Antibody Fv design against a bacterial thioredoxin-like fold protein

The starting design is an antibody Fv that sits across helix, loop and strand residues of a bacterial thioredoxin-like fold domain-containing protein. All structures and binding changes here are computed from predicted interfaces, not measured.

Target: MKIQILGAGCPKCKQLEAHAREAVATKGVEAKIEKVTDIDEIMEMGVMMTPALVIDGEVKSVGKVLTPDQIAAQL

Starting design: VH: QVQLVQSGAEVKKPGASVKVSCKAFGYTFLNYYIHWVRQAPGQGLEWVGWIFPSRDTTRYAQKFQGRVTMTRDTSISTAYMELSRLRSDDTAVYYCARSDFFSPKGFDSWGQGTMVTVSS VL: DIQMTQSPSSVSASVGDRVTIACQASQYILDVLNWYQQRPGKAPQLLIYAADELQSGVPSRFSGSGSGTDFTLTINSLQPEDFATYYCQQTLKEPLTFGGGTKLEIK

Binder residues are marked HC (heavy chain) or LC (light chain), and unmarked residues belong to the target. Numbering is sequential along each chain and follows no antibody scheme.

The HC loops cover a hydrophobic patch formed by the target's helical Ile39, Ile42 and Met43 and the loop from Met48 to Thr50. The LC also reaches Met48 and lies along the strand and loop from Lys60 to Lys64. Each trial is built on and compared with the reference, the best design so far.

Trial 1. The swaps are HC L30A and HC F102Y. HC Leu30 has no stable target contact, while HC Phe102 in CDR-H3 rests against Ile39. Predicted binding is improved, and both swaps enter the reference. HC Ala30 stays clear of the target, and HC Tyr102 lies against Ala8. The more polar ring may prefer this placement, though neither swap is tested alone.

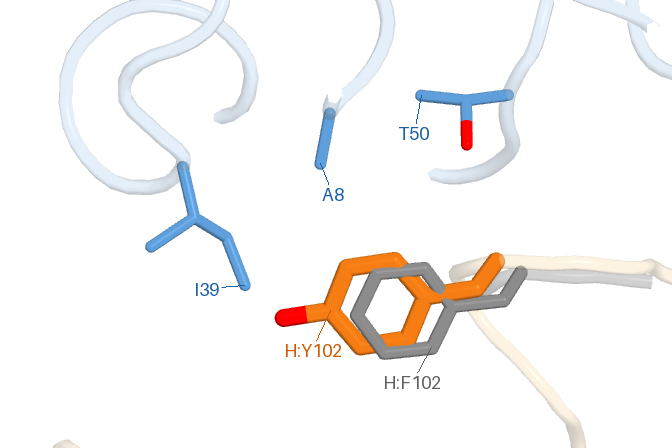
HC F102Y with Ala8, Ile39 and Thr50, showing the old side chain in gray, the new one in orange and target residues in blue. Each close-up shows one of several predicted models, with close polar atoms joined by dashes; some don't hold up in repeat predictions, and the text doesn't count them.

Trial 2. HC Y102E replaces the ring on Ala8, and LC L92G removes a CDR-L3 leucine that touches Val62. The pair is predicted to be strongly deleterious and is dropped. The binder can no longer be placed reliably, perhaps because both chains give up nonpolar surface at once.

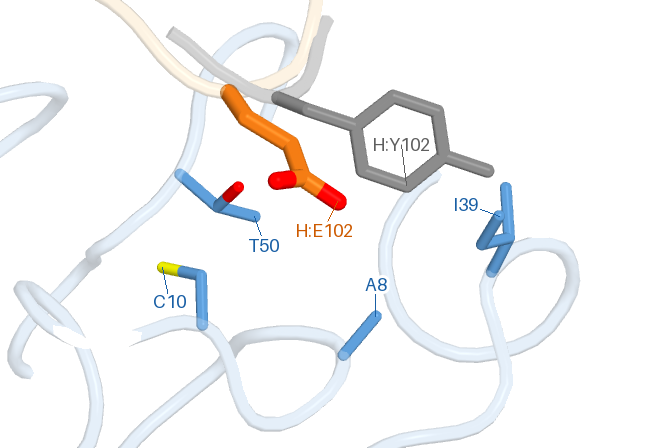
HC Y102E with target Ala8, Cys10, Ile39 and Thr50.

Trial 3. This trial combines HC R55H, HC R59V and LC T91V. In CDR-H2, HC Arg55 lies on Ile39 and forms a salt bridge with Asp40, and HC Arg59 grazes Met43. LC Thr91 brushes Met48 and Met49. Predicted affinity decreases sharply, so the reference stands. HC His55 keeps only Ile39, HC Val59 makes no lasting contact, and LC Val91 sits much as threonine did. Losing the salt bridge without gaining any packing may contribute.

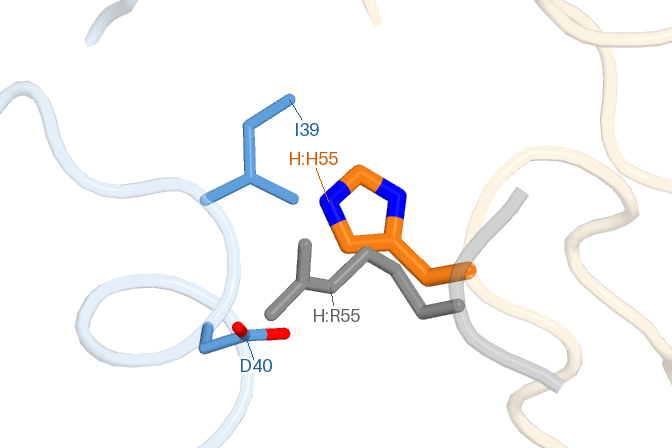
HC R55H with target Ile39 and Asp40.

Trial 4. HC R55G, HC F101V and LC E94D are made together. HC Arg55 contacts Ile39 and Asp40, and LC Glu94 leans on Met48. HC Phe101 in CDR-H3 nestles among Ile39, Ile42, Met43, Met48 and Thr50, with its backbone hydrogen-bonded to Thr50. The set is predicted to weaken binding greatly and is discarded. No dependable pose emerges. All three side chains shrink, probably leaving too little to cover the hydrophobic patch.

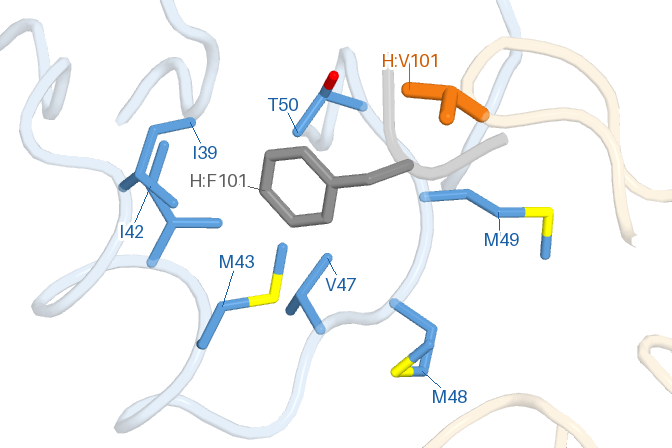
HC F101V with target Ile39, Ile42, Met43, Met48 and Thr50.

Trial 5. LC D31E lengthens the CDR-L1 aspartate that lies against Lys64 and pairs with its charge, and LC E94V replaces the glutamate on Met48. Predicted binding is reduced, and neither is kept. LC Glu31 holds the salt bridge but loses the packing, while LC Val94 still meets Met48. HC Trp50 gains contact with Met48 and HC Thr57 with Met43, so the contacts do not readily explain the decline.

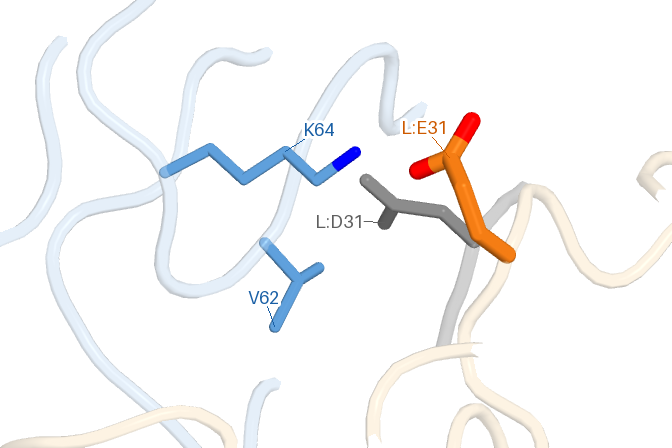
LC D31E with target Val62 and Lys64.

Trial 6. HC Y33D changes a CDR-H1 tyrosine that contacts Met43 and Met48 and hydrogen-bonds to the Met48 backbone. The swap is predicted to be very harmful and is rejected. The modelled placement becomes uncertain. A short, charged aspartate is probably a poor neighbour for methionines, and it cannot match the reach of the tyrosine hydroxyl.

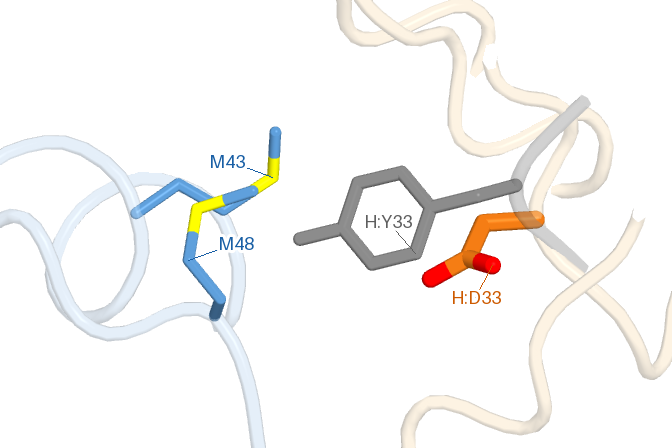
HC Y33D with target Met43 and Met48.

Trial 7. The swaps are HC R55W, HC T57L and LC Q55H. Of the old residues, only HC Arg55 steadily engages the target, at Ile39 and Asp40. Predicted affinity increases, and all three are carried forward. HC Trp55 gives up the salt bridge and spans Ile39 and Met43, while HC Phe52 comes off Met43. HC Leu57 just reaches Met43, and LC His55 has no regular contact. A broad indole on the hydrophobic helix face plausibly helps, but its share is not isolated.

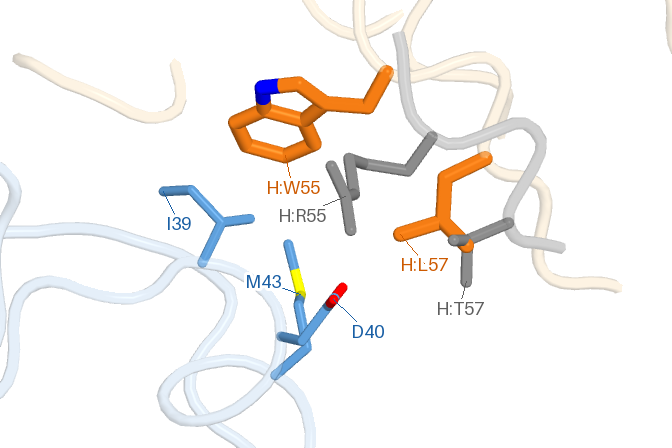
HC R55W and HC T57L with target Ile39, Asp40 and Met43.

Trial 8. HC W55F puts a smaller ring in place of the indole on Ile39 and Met43. This is predicted to be deleterious, so tryptophan stays. HC Phe55 touches Ile39 alone, although that need not be the cause. A ring with no polar group may be less suited to this spot near Asp40.

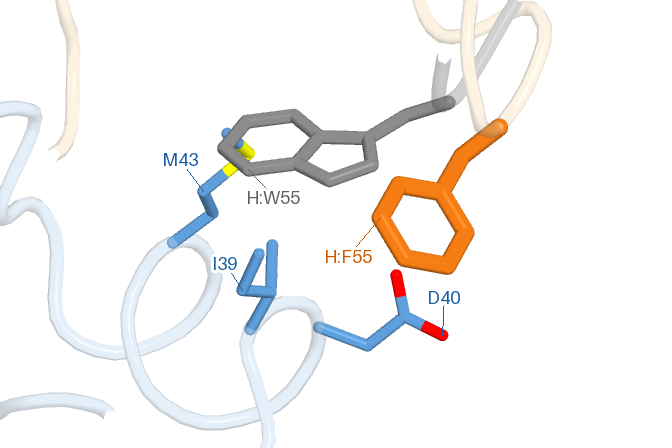
HC W55F with target Ile39, Asp40 and Met43.

Trial 9. HC Y102D is joined by LC D31E and LC E94I. In the current reference, HC Tyr102 skims Ala8 and Thr50, LC Asp31 pairs with Lys64, and LC Glu94 touches Met48. Predicted binding is greatly reduced, and the set is dropped. HC Asp102 makes a backbone hydrogen bond with Lys12 and LC Glu31 keeps the salt bridge, but LC Ile94 leaves Met48. HC Trp55 also loses Met43, and HC Phe101 loses Ile39 and Ile42, suggesting a looser fit on the helix.

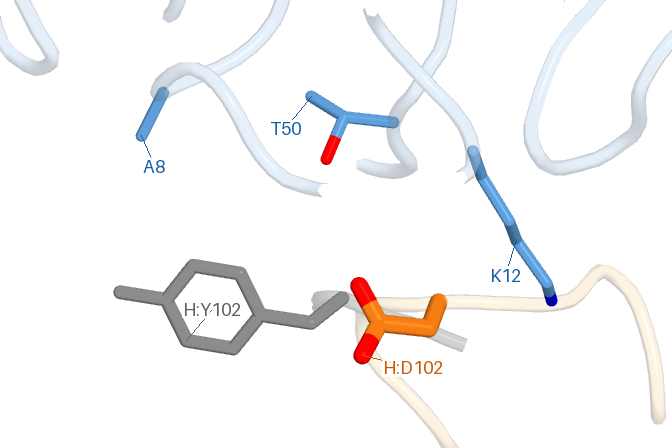
HC Y102D with target Ala8, Lys12 and Thr50.

Trial 10. HC F101L replaces the ring that now contacts Ile39, Ile42, Met43, Met48, Met49 and Thr50. The swap is predicted to weaken binding and is not kept. HC Leu101 retains the backbone-to-backbone hydrogen bond with Thr50 but none of the packing. Hydrophobicity alone seems insufficient here.

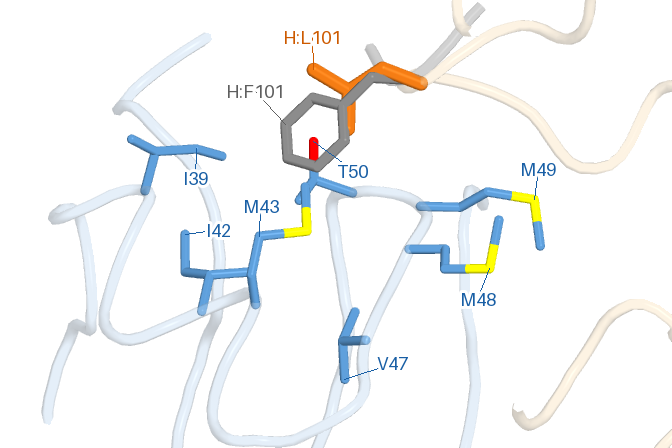
HC F101L with target Ile39, Ile42, Met43, Met48, Met49 and Thr50.

Trial 11. LC D31G removes the carboxylate paired with Lys64. Predicted affinity decreases steeply, and aspartate remains. LC Gly31 has no stable contact, and neighbouring LC Leu30 trades Ser61 for Val59. The lost salt bridge is the likely cause, though glycine may also loosen the loop.

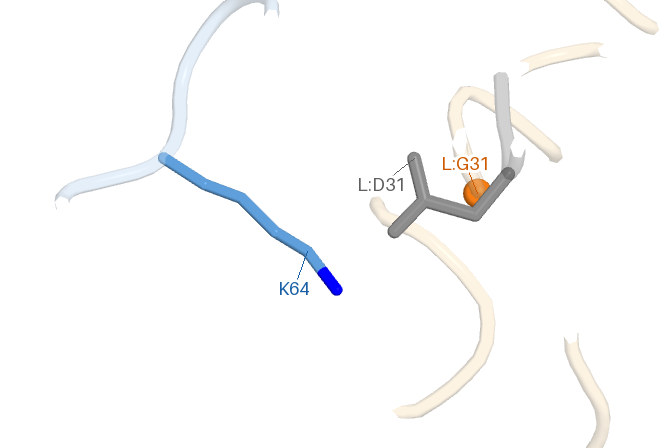
LC D31G with target Lys64.

Trial 12. LC L30Y and LC E94F put aromatic rings where leucine lies along Lys60 and Ser61 and glutamate meets Met48. Together they are predicted to be highly deleterious, leaving the reference as it is. There is no trustworthy pose to inspect, but one or both rings may be too bulky.

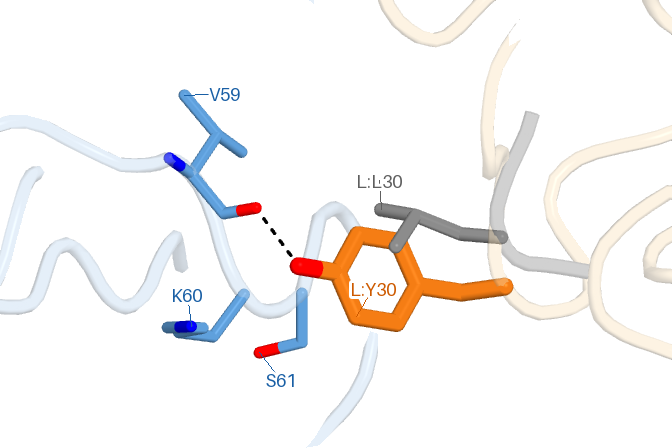
LC L30Y with target Val59, Lys60 and Ser61.

Trial 13. HC P104V changes the CDR-H3 proline that sits against Met49 and Gly63. The swap is predicted to be beneficial and joins the reference. HC Val104 keeps both contacts and adds a backbone-to-backbone hydrogen bond with Gly63, although HC Phe101 eases off Ile42 and Met49. Unlike proline, valine has a backbone NH to donate, which probably explains the gain.

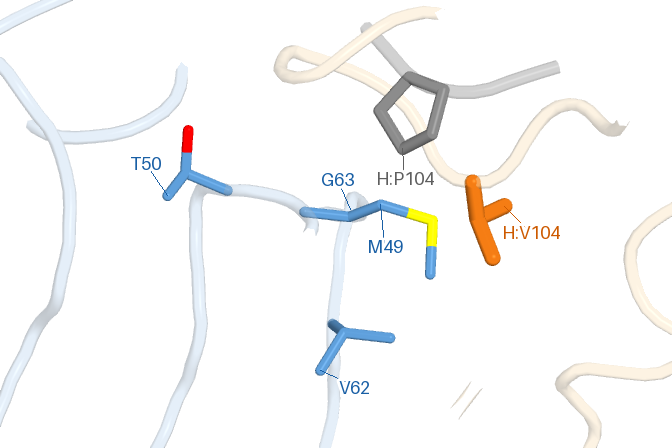
HC P104V with target Met49, Thr50, Val62 and Gly63.

Trial 14. HC F101I substitutes a beta-branched side chain for the ring on Ile39, Met43, Met48 and Thr50. Predicted binding is severely reduced, so phenylalanine stays. HC Ile101 keeps only the Thr50 backbone bond, and HC Tyr33 and HC Trp55 both lose Met43. HC Val104 gains Val62 but loses its hydrogen bond to Gly63. The ring appears to help seat the surrounding loops.

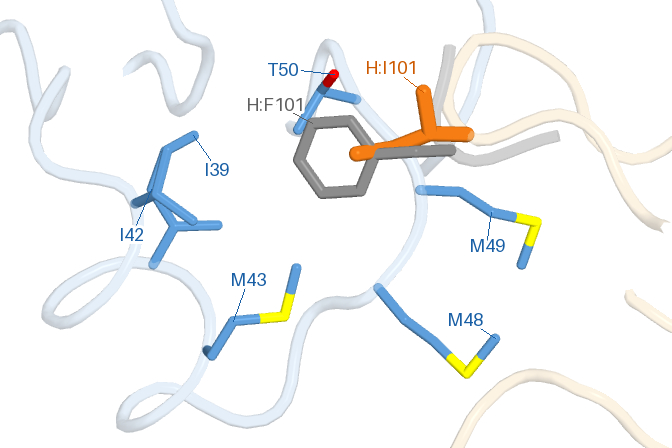
HC F101I with target Ile39, Ile42, Met43, Met48, Met49 and Thr50.

Trial 15. HC W55Y exchanges the indole over Ile39 and Met43 for a phenol. The swap is predicted to be roughly neutral, and the reference keeps tryptophan. HC Tyr55 contacts only Ile39, and LC Leu30 slips off Ser61. Tyrosine and phenylalanine both lose Met43 yet fare differently, hinting that a polar group on the ring is useful, though no hydrogen bond to the target appears.

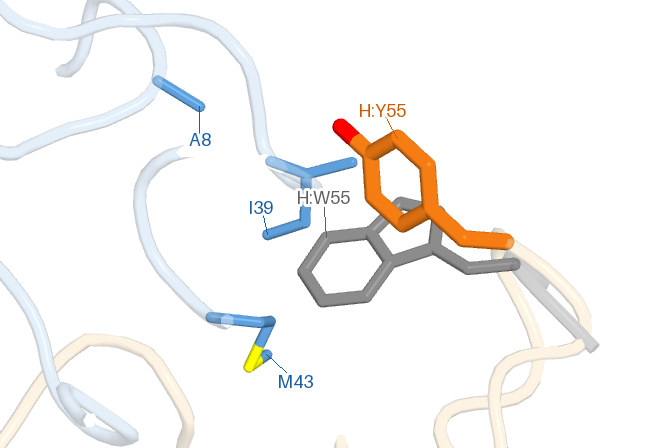
HC W55Y with target Ala8, Ile39 and Met43.

Trial 16. HC W55K replaces the ring on Ile39 and Met43, and HC V104P restores proline where valine touches Met49 and bonds to Gly63. The pair is predicted to be harmful and is set aside. HC Lys55 forms a salt bridge with Asp40 in place of the packing, and HC Pro104 keeps its packing without the hydrogen bond. HC Phe52 regains Met43 and HC Phe101 regains Ile42 and Met49, apparently too little to compensate. Either swap could be responsible.

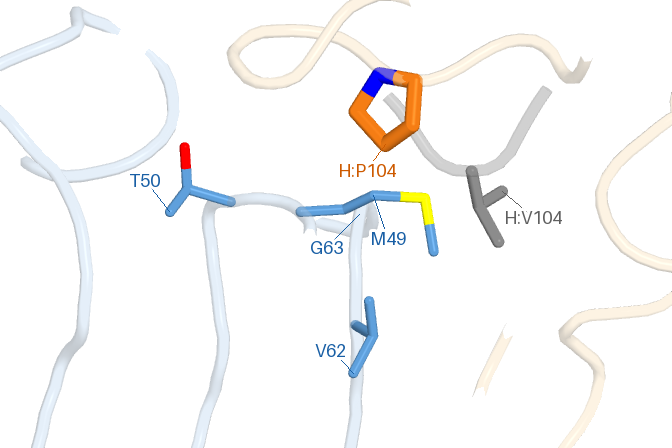
HC V104P with target Met49, Thr50, Val62 and Gly63.

Trial 17. This trial makes HC Y33W, HC H35Y and LC L30F. HC Tyr33 engages Met43 and Met48, HC His35 lightly touches Met48, and LC Leu30 rests on Lys60 and Ser61. Predicted affinity decreases greatly, and none is retained. The binder finds no well-defined position. All three side chains grow, so crowding is a plausible cause.

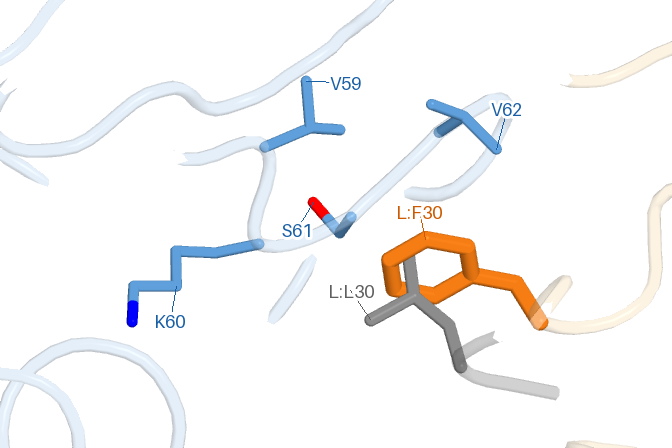
LC L30F with target Val59, Lys60, Ser61 and Val62.

Trial 18. HC F101M puts a flexible chain in place of the ring among Ile39, Met43, Met48 and Thr50. It is predicted to weaken binding and is not adopted. HC Met101 holds only the Thr50 backbone bond. Met43 parts from HC Tyr33 and HC Trp55 and meets HC Leu57, while HC Val104 gains Val62 and LC Leu30 loses Ser61. Methionine probably cannot reproduce the ring's flat, rigid surface.

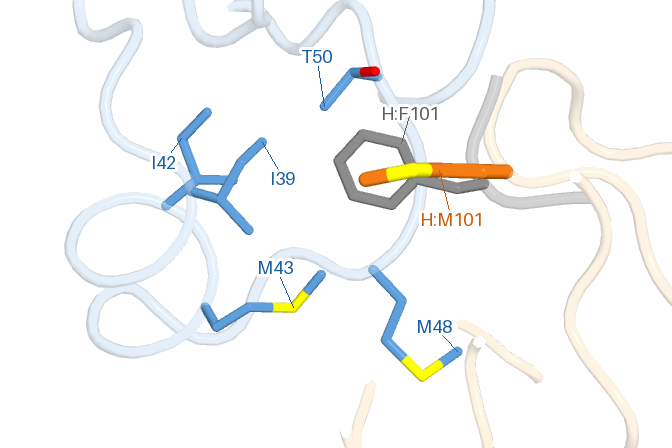
HC F101M with target Ile39, Ile42, Met43, Met48 and Thr50.

The best design overall comes from trial 13 and carries HC L30A, HC R55W, HC T57L, HC F102Y, HC P104V and LC Q55H. Its predicted binding is greatly improved over the start, and its interface is modelled with confidence.

Final design: VH: QVQLVQSGAEVKKPGASVKVSCKAFGYTFANYYIHWVRQAPGQGLEWVGWIFPSWDLTRYAQKFQGRVTMTRDTSISTAYMELSRLRSDDTAVYYCARSDFYSVKGFDSWGQGTMVTVSS VL: DIQMTQSPSSVSASVGDRVTIACQASQYILDVLNWYQQRPGKAPQLLIYAADELHSGVPSRFSGSGSGTDFTLTINSLQPEDFATYYCQQTLKEPLTFGGGTKLEIK

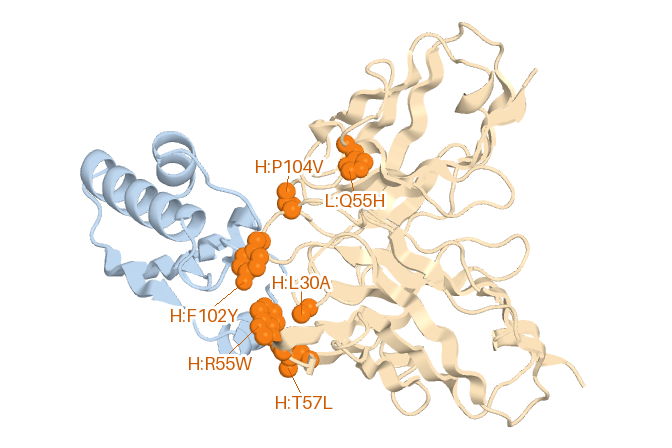
The final complex, with the target in pale blue, the binder in pale orange and side chains that differ from the start as orange spheres.

Against this target, the predictions favor aromatic cover for Ile39, Met43 and Met48. HC position 101 does best as phenylalanine, with its backbone bonded to Thr50, and HC Tyr33 supplies both a ring and a hydrogen bond to the Met48 backbone. At HC position 55, tryptophan and tyrosine serve about equally, and a salt bridge to Asp40 appears dispensable. At HC position 104, valine is favored over proline, probably because its backbone can bond to Gly63.

On the LC, the predictions favor keeping LC Asp31 opposite Lys64. LC Leu30, LC Val32 and LC Leu92 line the target strand, while LC Glu94 and LC Leu96 meet Met48, though none of these five is tested alone. The clearest things to avoid are non-aromatic side chains at HC 101, aspartate at HC 33, phenylalanine at HC 55 and glycine at LC 31. Acids at HC 102, aromatic rings at LC 30 and replacements for LC Glu94 are also disfavored, but that evidence comes only from combined swaps.